# Substitutions in an antibody Fv against a DUF2769 domain-containing protein

The target is a DUF2769 domain-containing protein from Candidatus Aminicenantes bacterium.

Target sequence (residues cited without a prefix): MKRREFFEKSGCGLLGLMMAEFGFASGQKEGIQAPKKKMSREDMVKKMLMKKMGKTEEEAKAMIKEMKEKLPMVKDMCICKTCPTYVAEEKKVGFCHPLVGKSEIIKEEKGCDCPKCPVYQKMKLKNGYYCTRKSEMEQEMAKKG

Starting Fv (heavy chain H: and light chain L:, each numbered sequentially): VH: QVQLQQPGTDLVKPGASVKLSCKASGYVKTFLEMHWVKQRPGQGLEWIGNIFLINGYTNQNEKFKNKATLTVDKSSSTAYMHLSSLTSEDSAVYYCAITHRQVSYWGQGTTLTVSS VL: DIVMTQSQKFMSTSVGDRVSVTCKASQNVGTRLAWYQQKPGQSPKALIYSASKELSGVPDRFTGSGSGTDFTLTISDVQSEDLTEYFCEQDYFFIYTFGGGTKLEIK

Computed backbone of the complex, before any changes:
């Protein structure tokens, strides 16, 4: 299948697979680096893949490349803007995706429409309130601690 | 206040296809999704699927994935359901319903009769 | 799929009574549950959304309660026009499902 249907791949695709594998990651390694500047969201995700899922740097970079390629489709399918918890001042959507990061604007949880989102079905997501809490990958990591 | 208009009846032969329509009038800007529901005589309600008005993507009951195709024409505020390979089991009332903030508003239904 | 079970298909009651229709979800749906009334030959009419919130124009005798998996529609002071069928529906998950219905009948 050379030219992939984004929708056909998303149910069991790389994003869904990464989130499933995340549930089995080992415990967190102690960090000793002084935070001289803030890590980008991409760098944070790379670090999580390496530390929590045991990926090599090359594997993590390849996974992030695929995440970037899928991100436009996730944003296109997302129904966040119609969710009761979403606020008009927020510009981001697709908070379930690892590269988006939670909202810094949305404060109150007023109901979650993520379980009925097409992304949820195709990626076999299990959680909710990604905009206020964190991405699927991050929420699955927290269940191990 | 939204109103949904559906044709009252449609009569088709086995093996044919049909395209059922649901035209929304009134204020639909904030509505999230249009649903389709099947009800056979004397039976309960069976959800077929929905289409999100913001992006045109769908969720669908697996039972109907090869039977029904959902579309929307935003310019005419009309949702469509295409039913294929019709059999007598497809004879039913088909409702559309539009959802705003968890509240659904229903059309009056189209009675589809599949008869030789 | 989330299965919605209304264990009683028929319930007998009298005008003026209090009656409770139950609905059980196979999974936790939070408060994402709606109640519908359907009279013969008519489309369903929403009574309750979000488990306990009444739609405008619904008589005060209709109340919804519950969360998670166990839900109840209560009709206080039953009227003759209430002797019809009631369905629950979950709108939590991407596949929506209805209960099988409960028909209220005259005792």
């Amino acid at each position: 299948m050379k030219r992939r249907e984004f929708f056909e791949k998303s149910g069991c695709g790389l994003l869904g697979l990464m989130m499933a594998e995340f549930g089995f990651a080992s415990g967190q390694k102690e960090g000793i680096q002084a935070p001289k500047k803030k890590m980008s969201r991409e760098d944070m995700v790379k670090k999580m893949l390496m530390k929590k899922m045991g990926k090599t740097e090359e594997e993590a970079k390849a996974m992030i490349k695929e995440m970037k390629e899928k991100l436009p489709m996730v944003k296109d399918m997302c129904i966040c803007k119609t969710c009761p918890t979403y606020v008009a001042e927020e510009k981001k959507v697709g908070f379930c995706h690892p590269l988006v990061g939670k909202s810094e604007i949305i404060k109150e949880e007023k109901g979650c429409d993520c379980p009925k989102c097409p992304v949820y079905q195709k990626m076999k997501l299990k959680n909710g309130y990604y905009c206020t809490r964190k991405s699927e990958m991050e929420q699955e990591m927290a269940k191990k601690g | 206040q939204v109103q949904l208009q559906q044709p009252g009846t449609d009569l088709v032969k086995p093996g044919a296809s049909v395209k059922l329509s649901c035209k929304a009038s009134g204020y639909v800007k904030t509505f999230l999704e249009m649903h389709w529901v099947k009800q056979r005589p004397g039976q309960g309600l069976e959800w077929i699927g929905n289409i999100f008005l913001i992006n045109g993507y769908t969720n669908q009951n697996e039972k109907f994935k090869n039977k029904a195709t959902l579309t929307v024409d935003k310019s005419s505020s009309t949702a469509y359901m295409h039913l294929s390979s019709l059999t007598s089991e497809d004879s039913a009332v088909y409702y559309c319903a539009i959802t705003h903030r968890q509240v659904s508003y229903w059309g009056q239904g189209t009675t589809l009769t599949v008869s030789s | 799929d989330i299965v919605m079970t209304q264990s009683q298909k028929f319930m007998s009651t009298s005008v003026g009574d209090r009656v409770s229709v139950t609905c059980k979800a196979s999974q936790n749906v939070g408060t994402r549950l709606a109640w519908y009334q359907q009279k013969p030959g008519q489309s369903p009419k929403a009574l309750i959304y979000s488990a306990s919130k009444e739609l405008s124009g619904v008589p005060d005798r209709f109340t919804g309660s519950g969360s998670g998996t166990d839900f109840t529609l209560t009709i206080s002071d039953v009227q003759s026009e209430d002797l019809t069928e009631y369905f629950c529906e979950q709108d939590y998950f991407f596949i929506y499902t209805f209960g099988g219905g409960t028909k209220l009948e005259i005792k």

All structures and binding outcomes described here are computed predictions, not measurements.

## H:L32->Y/L:L55->M

H:L32, in CDR-H1, rests against target residue T82, while L:L55, in CDR-L2, has no lasting target contact. The variant is predicted to bind far better and becomes the parent on which further substitutions are made.

H:Y32 still meets T82, L:M55 stays out of contact, and H:R101 now lies against P84. The larger ring may settle the neighboring loops, although neither substitution is tested alone.

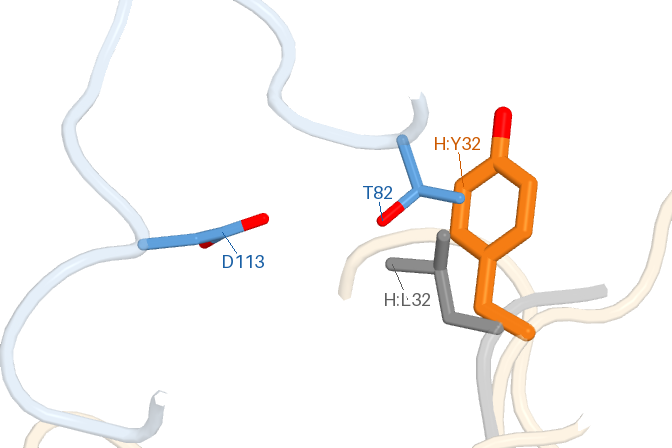
H:L32->Y near T82 and D113, with the old side chain gray, the new one orange and target residues blue. Each close-up shows one of several predicted models, with close polar atoms joined by dashes; some don't hold up in repeat predictions, and the text doesn't count them.

## H:F52->L/H:N59->G

In CDR-H2, H:F52 touches I79 and P118, and H:N59 hydrogen-bonds to the K116 backbone. Predicted affinity is far lower than the parent's.

No reliable binding geometry emerges. Leucine probably covers the nonpolar patch less well, and glycine has no side chain for the hydrogen bond; either loss could dominate.

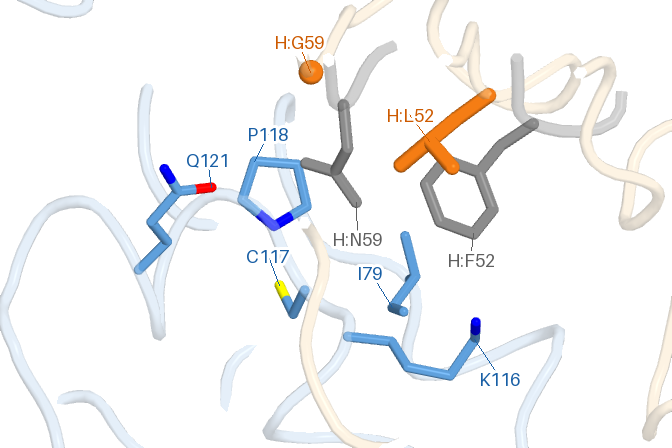
H:F52->L/H:N59->G with I79, K116 and P118.

## H:F31->D/H:Q102->R

H:F31, in CDR-H1, makes no consistent contact, and H:Q102, in CDR-H3, only grazes D113 and K116. The pair is predicted to destabilize the complex.

H:R102 forms a salt bridge with D113, H:D31 meets T82, and H:F52 reaches K116. However, H:Y32 leaves T82 and L:F93 leaves Y120. A new salt bridge may not repay the cost of stripping water from its charges and rearranging its neighbors.

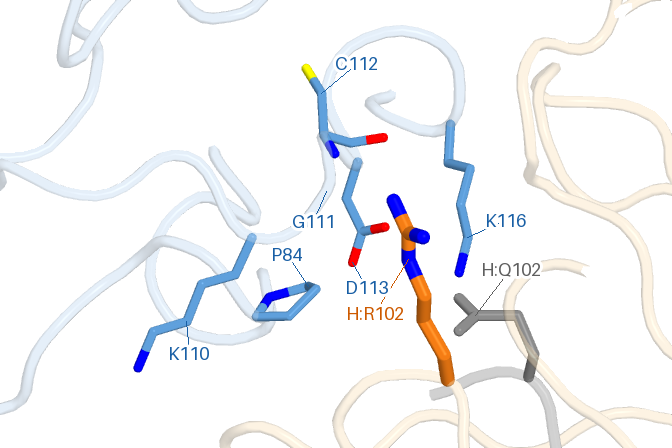
H:Q102->R with P84, D113 and K116.

## H:Y32->R/L:Y96->F

H:Y32 contacts T82, while L:Y96, in CDR-L3, lies against K116 and hydrogen-bonds to it. This variant is predicted to bind far worse.

Its placement on the target is uncertain. Phenylalanine lacks the bonding hydroxyl, and arginine puts a charge where leucine and tyrosine both fit, but their effects cannot be separated.

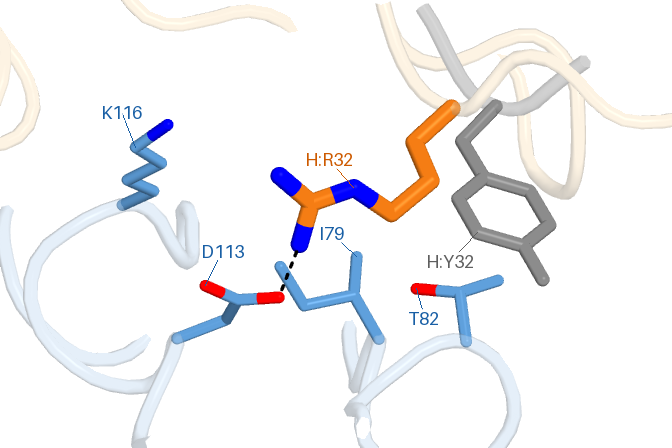
H:Y32->R with I79, T82, D113 and K116.

## H:F31->D/H:Y57->I/H:R101->K

H:F31 has no regular partner. H:Y57, in CDR-H2, covers D76, M77 and P118 and hydrogen-bonds to D76. H:R101, in CDR-H3, bonds to the T82 backbone and touches P84. Predicted affinity falls sharply.

No dependable pose is available to explain why. Branched isoleucine may fit the patch poorly, and lysine may fail to reproduce arginine's reach and flat, hydrogen-bonding tip.

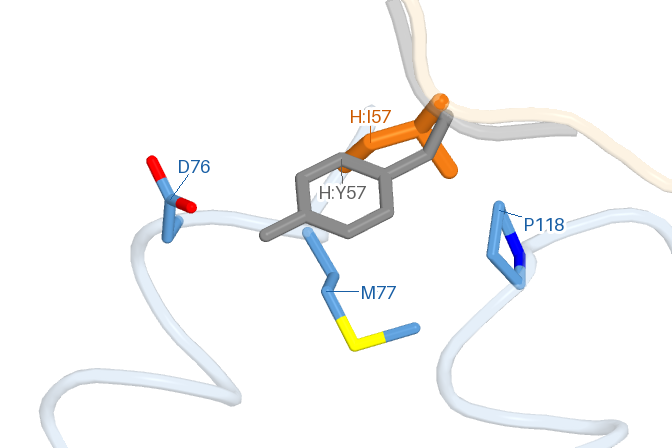
H:Y57->I laid onto the parent's pose, beside D76, M77 and P118.

## H:F31->D/H:T58->I/L:Y96->D

H:F31 lacks a stable contact, H:T58 in CDR-H2 brushes P118, and L:Y96 holds K116 by packing and a hydrogen bond. The variant is predicted to bind worse.

H:D31 replaces H:Y32 against T82, H:I58 makes no lasting contact, and L:F94 loses Y120. L:D96 gains a salt bridge to K116, but H:E33 loses its own. The acids may compete for the lysine, so the ring is given up merely to exchange bridges.

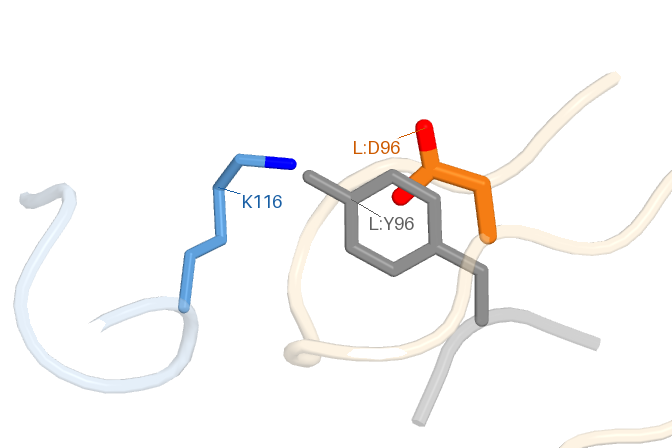
L:Y96->D beside K116.

## H:Y57->F/L:D91->Q/L:F94->A

H:Y57 bonds to D76 and covers D76, M77 and P118. In CDR-L3, L:D91 skims K116, while L:F94 touches K116, Y120 and Q121 and shares a backbone hydrogen bond with P115. Together the substitutions are predicted to stabilize the complex, and this variant becomes the parent.

H:F57 keeps the packing without the hydrogen bond. L:A94 gives up only Y120, and L:Q91 remains marginal. H:F31 takes over T82 from H:Y32, and L:F93 shifts from Y120 to P115. Both the H:Y57 hydroxyl and the L:F94 ring appear dispensable, though the source of the gain is unresolved.

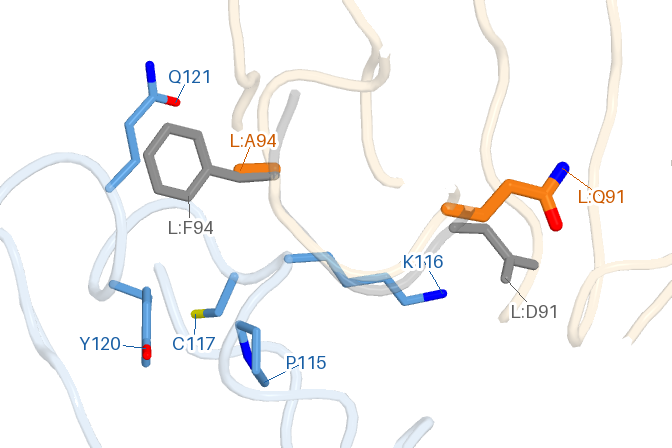
L:D91->Q/L:F94->A with P115, K116, Y120 and Q121.

## H:I54->V/L:R32->N/L:Y92->I

H:I54, in CDR-H2, touches T82, and L:Y92, in CDR-L3, rests on P115. L:R32, in CDR-L1, bonds to the C112 backbone and pairs with D113, despite the nearby positive charge of K116. Predicted affinity is far lower than the new parent's.

The complex cannot be modelled with confidence. Asparagine cannot supply the salt bridge, and the smaller aliphatic side chains may leave gaps.

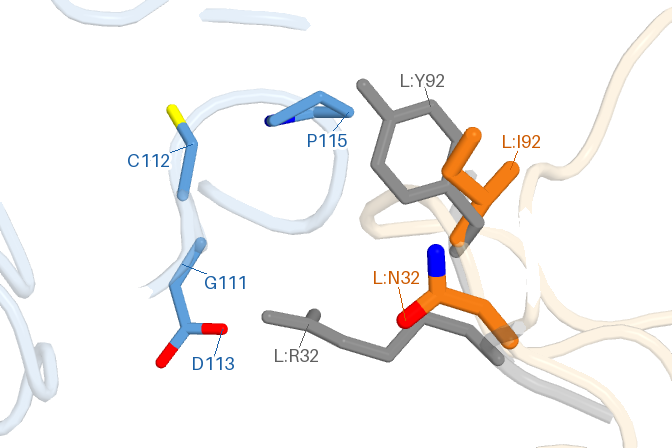
L:R32->N/L:Y92->I laid onto the parent's pose, near C112, D113 and P115.

## H:F31->D/H:Q102->R/L:Y92->H

In this parent, H:F31 touches T82, H:Q102 has no consistent partner, and L:Y92 meets P115. The combination is predicted to destabilize the complex greatly.

H:D31 and L:H92 keep those partners, while H:R102 finds none. H:N59 loses contact with P118, and L:Y96 makes a hydrogen bond to K116 that the current parent lacks. These modest changes do not explain so large a drop.

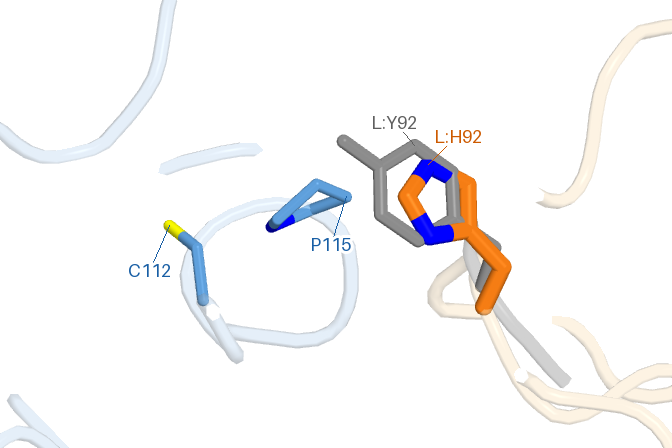
L:Y92->H beside C112 and P115.

## H:F31->D/H:F57->M

H:F31 lies against T82, and H:F57 spans D76, M77 and P118. Predicted affinity is essentially unchanged, and the parent is retained.

H:D31 still meets T82, whereas H:M57 keeps only M77. Unless the effects cancel, both positions tolerate some change, which suggests that H:F31->D is not the main cause of the earlier losses.

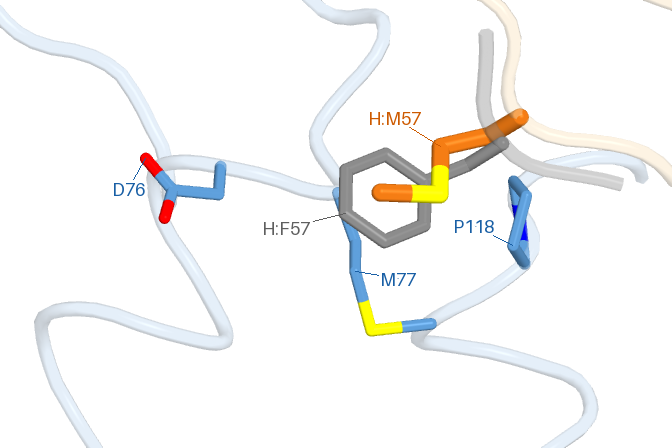
H:F57->M with D76, M77 and P118.

## H:Q102->R/L:T31->N

Neither H:Q102 nor L:T31, in CDR-L1, steadily engages the target. The variant is predicted to bind worse.

The replacements also stay out of contact, but H:R101 loses its bond to the T82 backbone. An adjacent positive charge might disturb CDR-H3. That would fit the losses in the other H:Q102->R variants, although none isolates it.

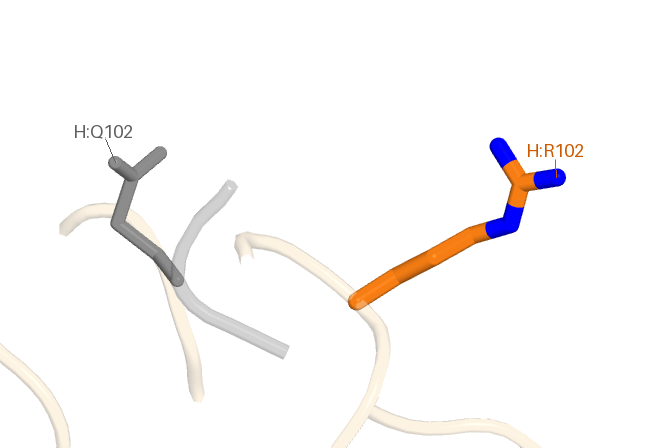
H:Q102->R with the parent laid onto the new pose and no target residue close enough to draw.

## H:F57->W/L:R32->K/L:Y92->G

H:F57 covers D76, M77 and P118, L:R32 engages C112 and D113, and L:Y92 sits on P115. Predicted affinity drops steeply.

H:W57 bonds to D76 and touches M77, L:K32 preserves both polar contacts, and L:Y96 bonds to K116. Yet L:G92 hardly reaches P115, L:F93 leaves it, H:N59 leaves P118, and H:R101 loses its T82 bond. Hydrogen bonds apparently do not make up for lost packing around the prolines.

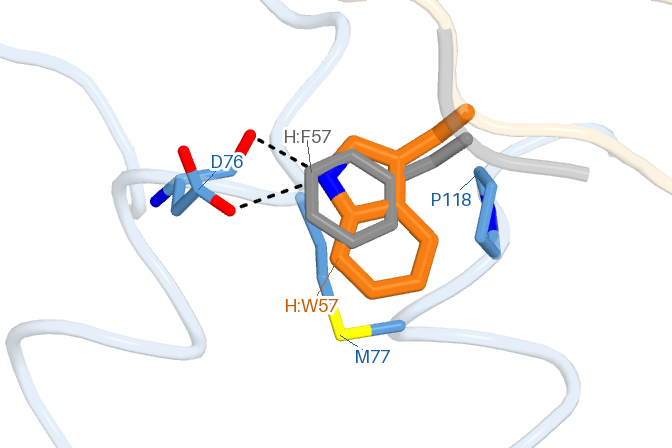
H:F57->W with D76, M77 and P118.

## H:F31->Q/H:E33->D/L:Y92->T

H:F31 touches T82, its CDR-H1 neighbor H:E33 forms a salt bridge with K116, and L:Y92 contacts P115. This variant is predicted to bind far worse.

H:Q31 keeps T82, but H:D33, one methylene shorter, loses K116, and L:T92 only brushes P115 and K116. H:N59, H:R101 and L:F93 lose their holds on P118, T82 and P115, respectively. Reduced reach plausibly outweighs new hydrogen bonds to K116 from L:Y96 and the L:Q91 backbone.

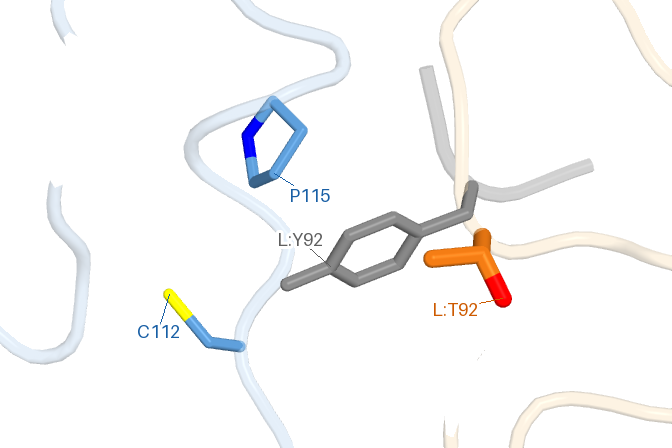
L:Y92->T beside C112 and P115.

## H:E33->D/H:I54->V/L:Y92->D

H:E33 pairs with K116, H:I54 leans on T82, and L:Y92 covers P115. The substitutions are predicted to destabilize the complex severely.

No trustworthy arrangement results. Each side chain is shortened, so contacts may fall out of reach, and charged aspartate is an unlikely match for proline's nonpolar ring.

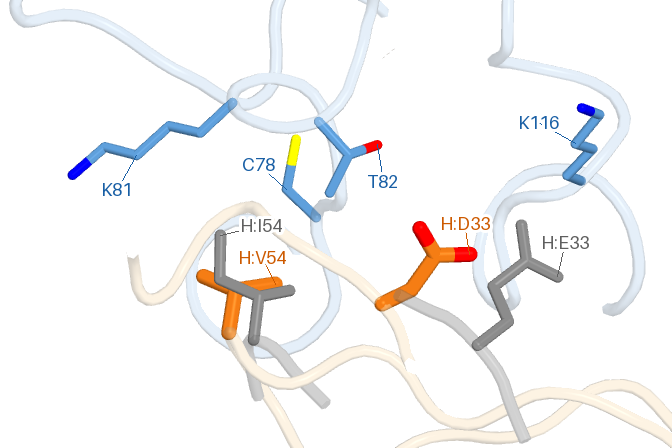
H:E33->D/H:I54->V with C78, K81, T82 and K116.

## H:F52->Y/L:R32->M

H:F52 spans I79 and P118, while L:R32 bonds to the C112 backbone and pairs with D113. Predicted affinity is much lower.

H:Y52 retains only I79, and L:M32 rests against G111 and C112 without the polar bonds. The H:E33 salt bridge and the H:I54 contact with T82 also disappear. The added hydroxyl may displace CDR-H2, or losing arginine may loosen the whole fit.

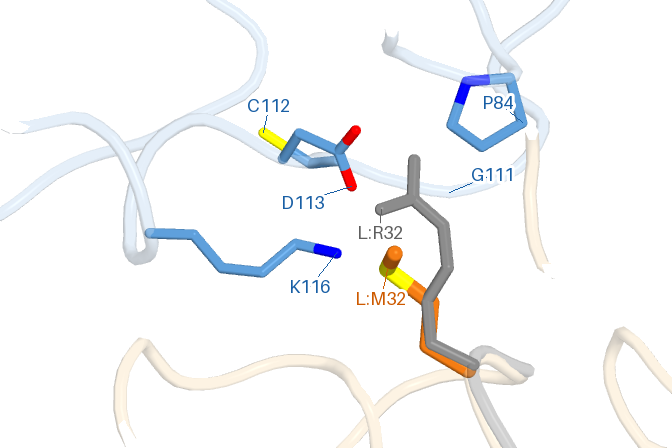
L:R32->M near G111, C112 and D113, with the parent laid onto the new pose.

## H:F52->L/L:F93->L/L:A94->E

H:F52 contacts I79 and P118. In CDR-L3, L:F93 touches P115, and L:A94 bonds backbone to backbone with P115 while meeting K116 and Q121. The variant is predicted to bind far worse.

Its pose is too uncertain to assign contacts. Removing the aromatic rings may weaken packing, as suspected earlier for H:F52->L. Bulk alone is an unlikely objection to L:E94, since phenylalanine also fits there, but burying its charge could be costly.

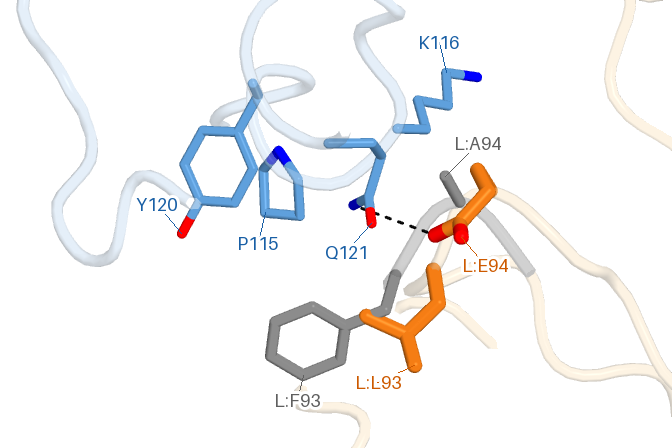
L:F93->L/L:A94->E with P115, K116, Y120 and Q121.

## L:R32->F/L:Y92->R

L:R32 grips the target loop at C112 and D113, and L:Y92 lies on P115. Predicted affinity is far lower.

L:F32 touches only G111, while L:R92 keeps P115. H:N59 loses P118, and H:R101 loses its T82 bond. Arginine at L:92 does not restore the D113 salt bridge, suggesting that the placement of the charge matters.

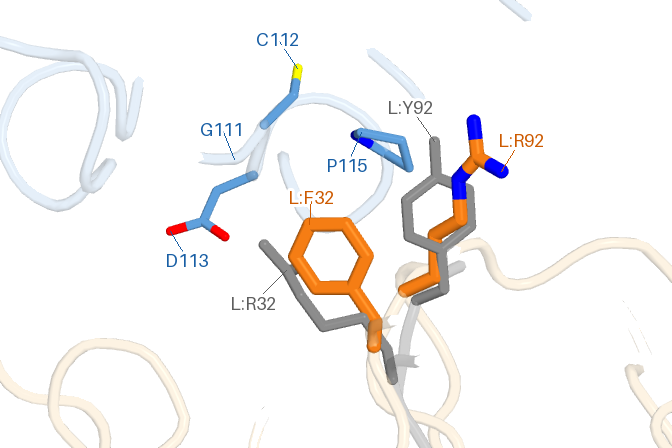
L:R32->F/L:Y92->R with G111, C112, D113 and P115.

## The final design and what the target favors

The best design carries H:L32->Y/H:Y57->F/L:L55->M/L:D91->Q/L:F94->A. It is predicted to bind far better than the starting Fv, with moderate confidence in the modelled interface.

Final sequence: VH: QVQLQQPGTDLVKPGASVKLSCKASGYVKTFYEMHWVKQRPGQGLEWIGNIFLINGFTNQNEKFKNKATLTVDKSSSTAYMHLSSLTSEDSAVYYCAITHRQVSYWGQGTTLTVSS VL: DIVMTQSQKFMSTSVGDRVSVTCKASQNVGTRLAWYQQKPGQSPKALIYSASKEMSGVPDRFTGSGSGTDFTLTISDVQSEDLTEYFCEQQYFAIYTFGGGTKLEIK

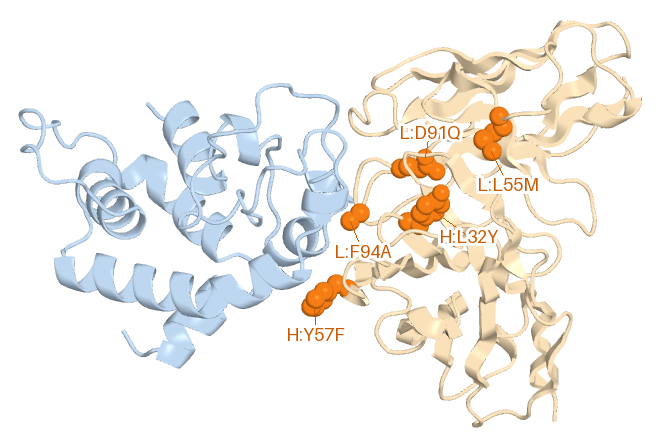
The whole final complex, with the target pale blue, the binder pale orange and side chains that differ from the start as orange spheres.

The predictions favor nonpolar packing on the target's helical surfaces: phenylalanine at H:52 against I79 and P118, H:F57 over M77 and P118, H:I54 against T82, and the rings of L:Y92 and L:F93 on P115. Alanine suffices at L:94, where the hydrogen bond comes from the backbone, and H:31 appears tolerant.

Around this packing, they favor polar side chains with the proper reach. H:E33 pairs with K116, which L:Y96 flanks, and L:R32 engages C112 and D113. H:N55 bonds to the backbone from D76 to C78, H:N59 to that of K116, and H:R101 to that of T82.

They disfavor variants that shorten H:E33, replace H:F52, L:R32 or L:Y92, or add arginine at H:102. Because substitutions always come in groups, these preferences are inferences. Overall, the predictions favor preserving the packing and existing salt bridges over trading them for new polar contacts.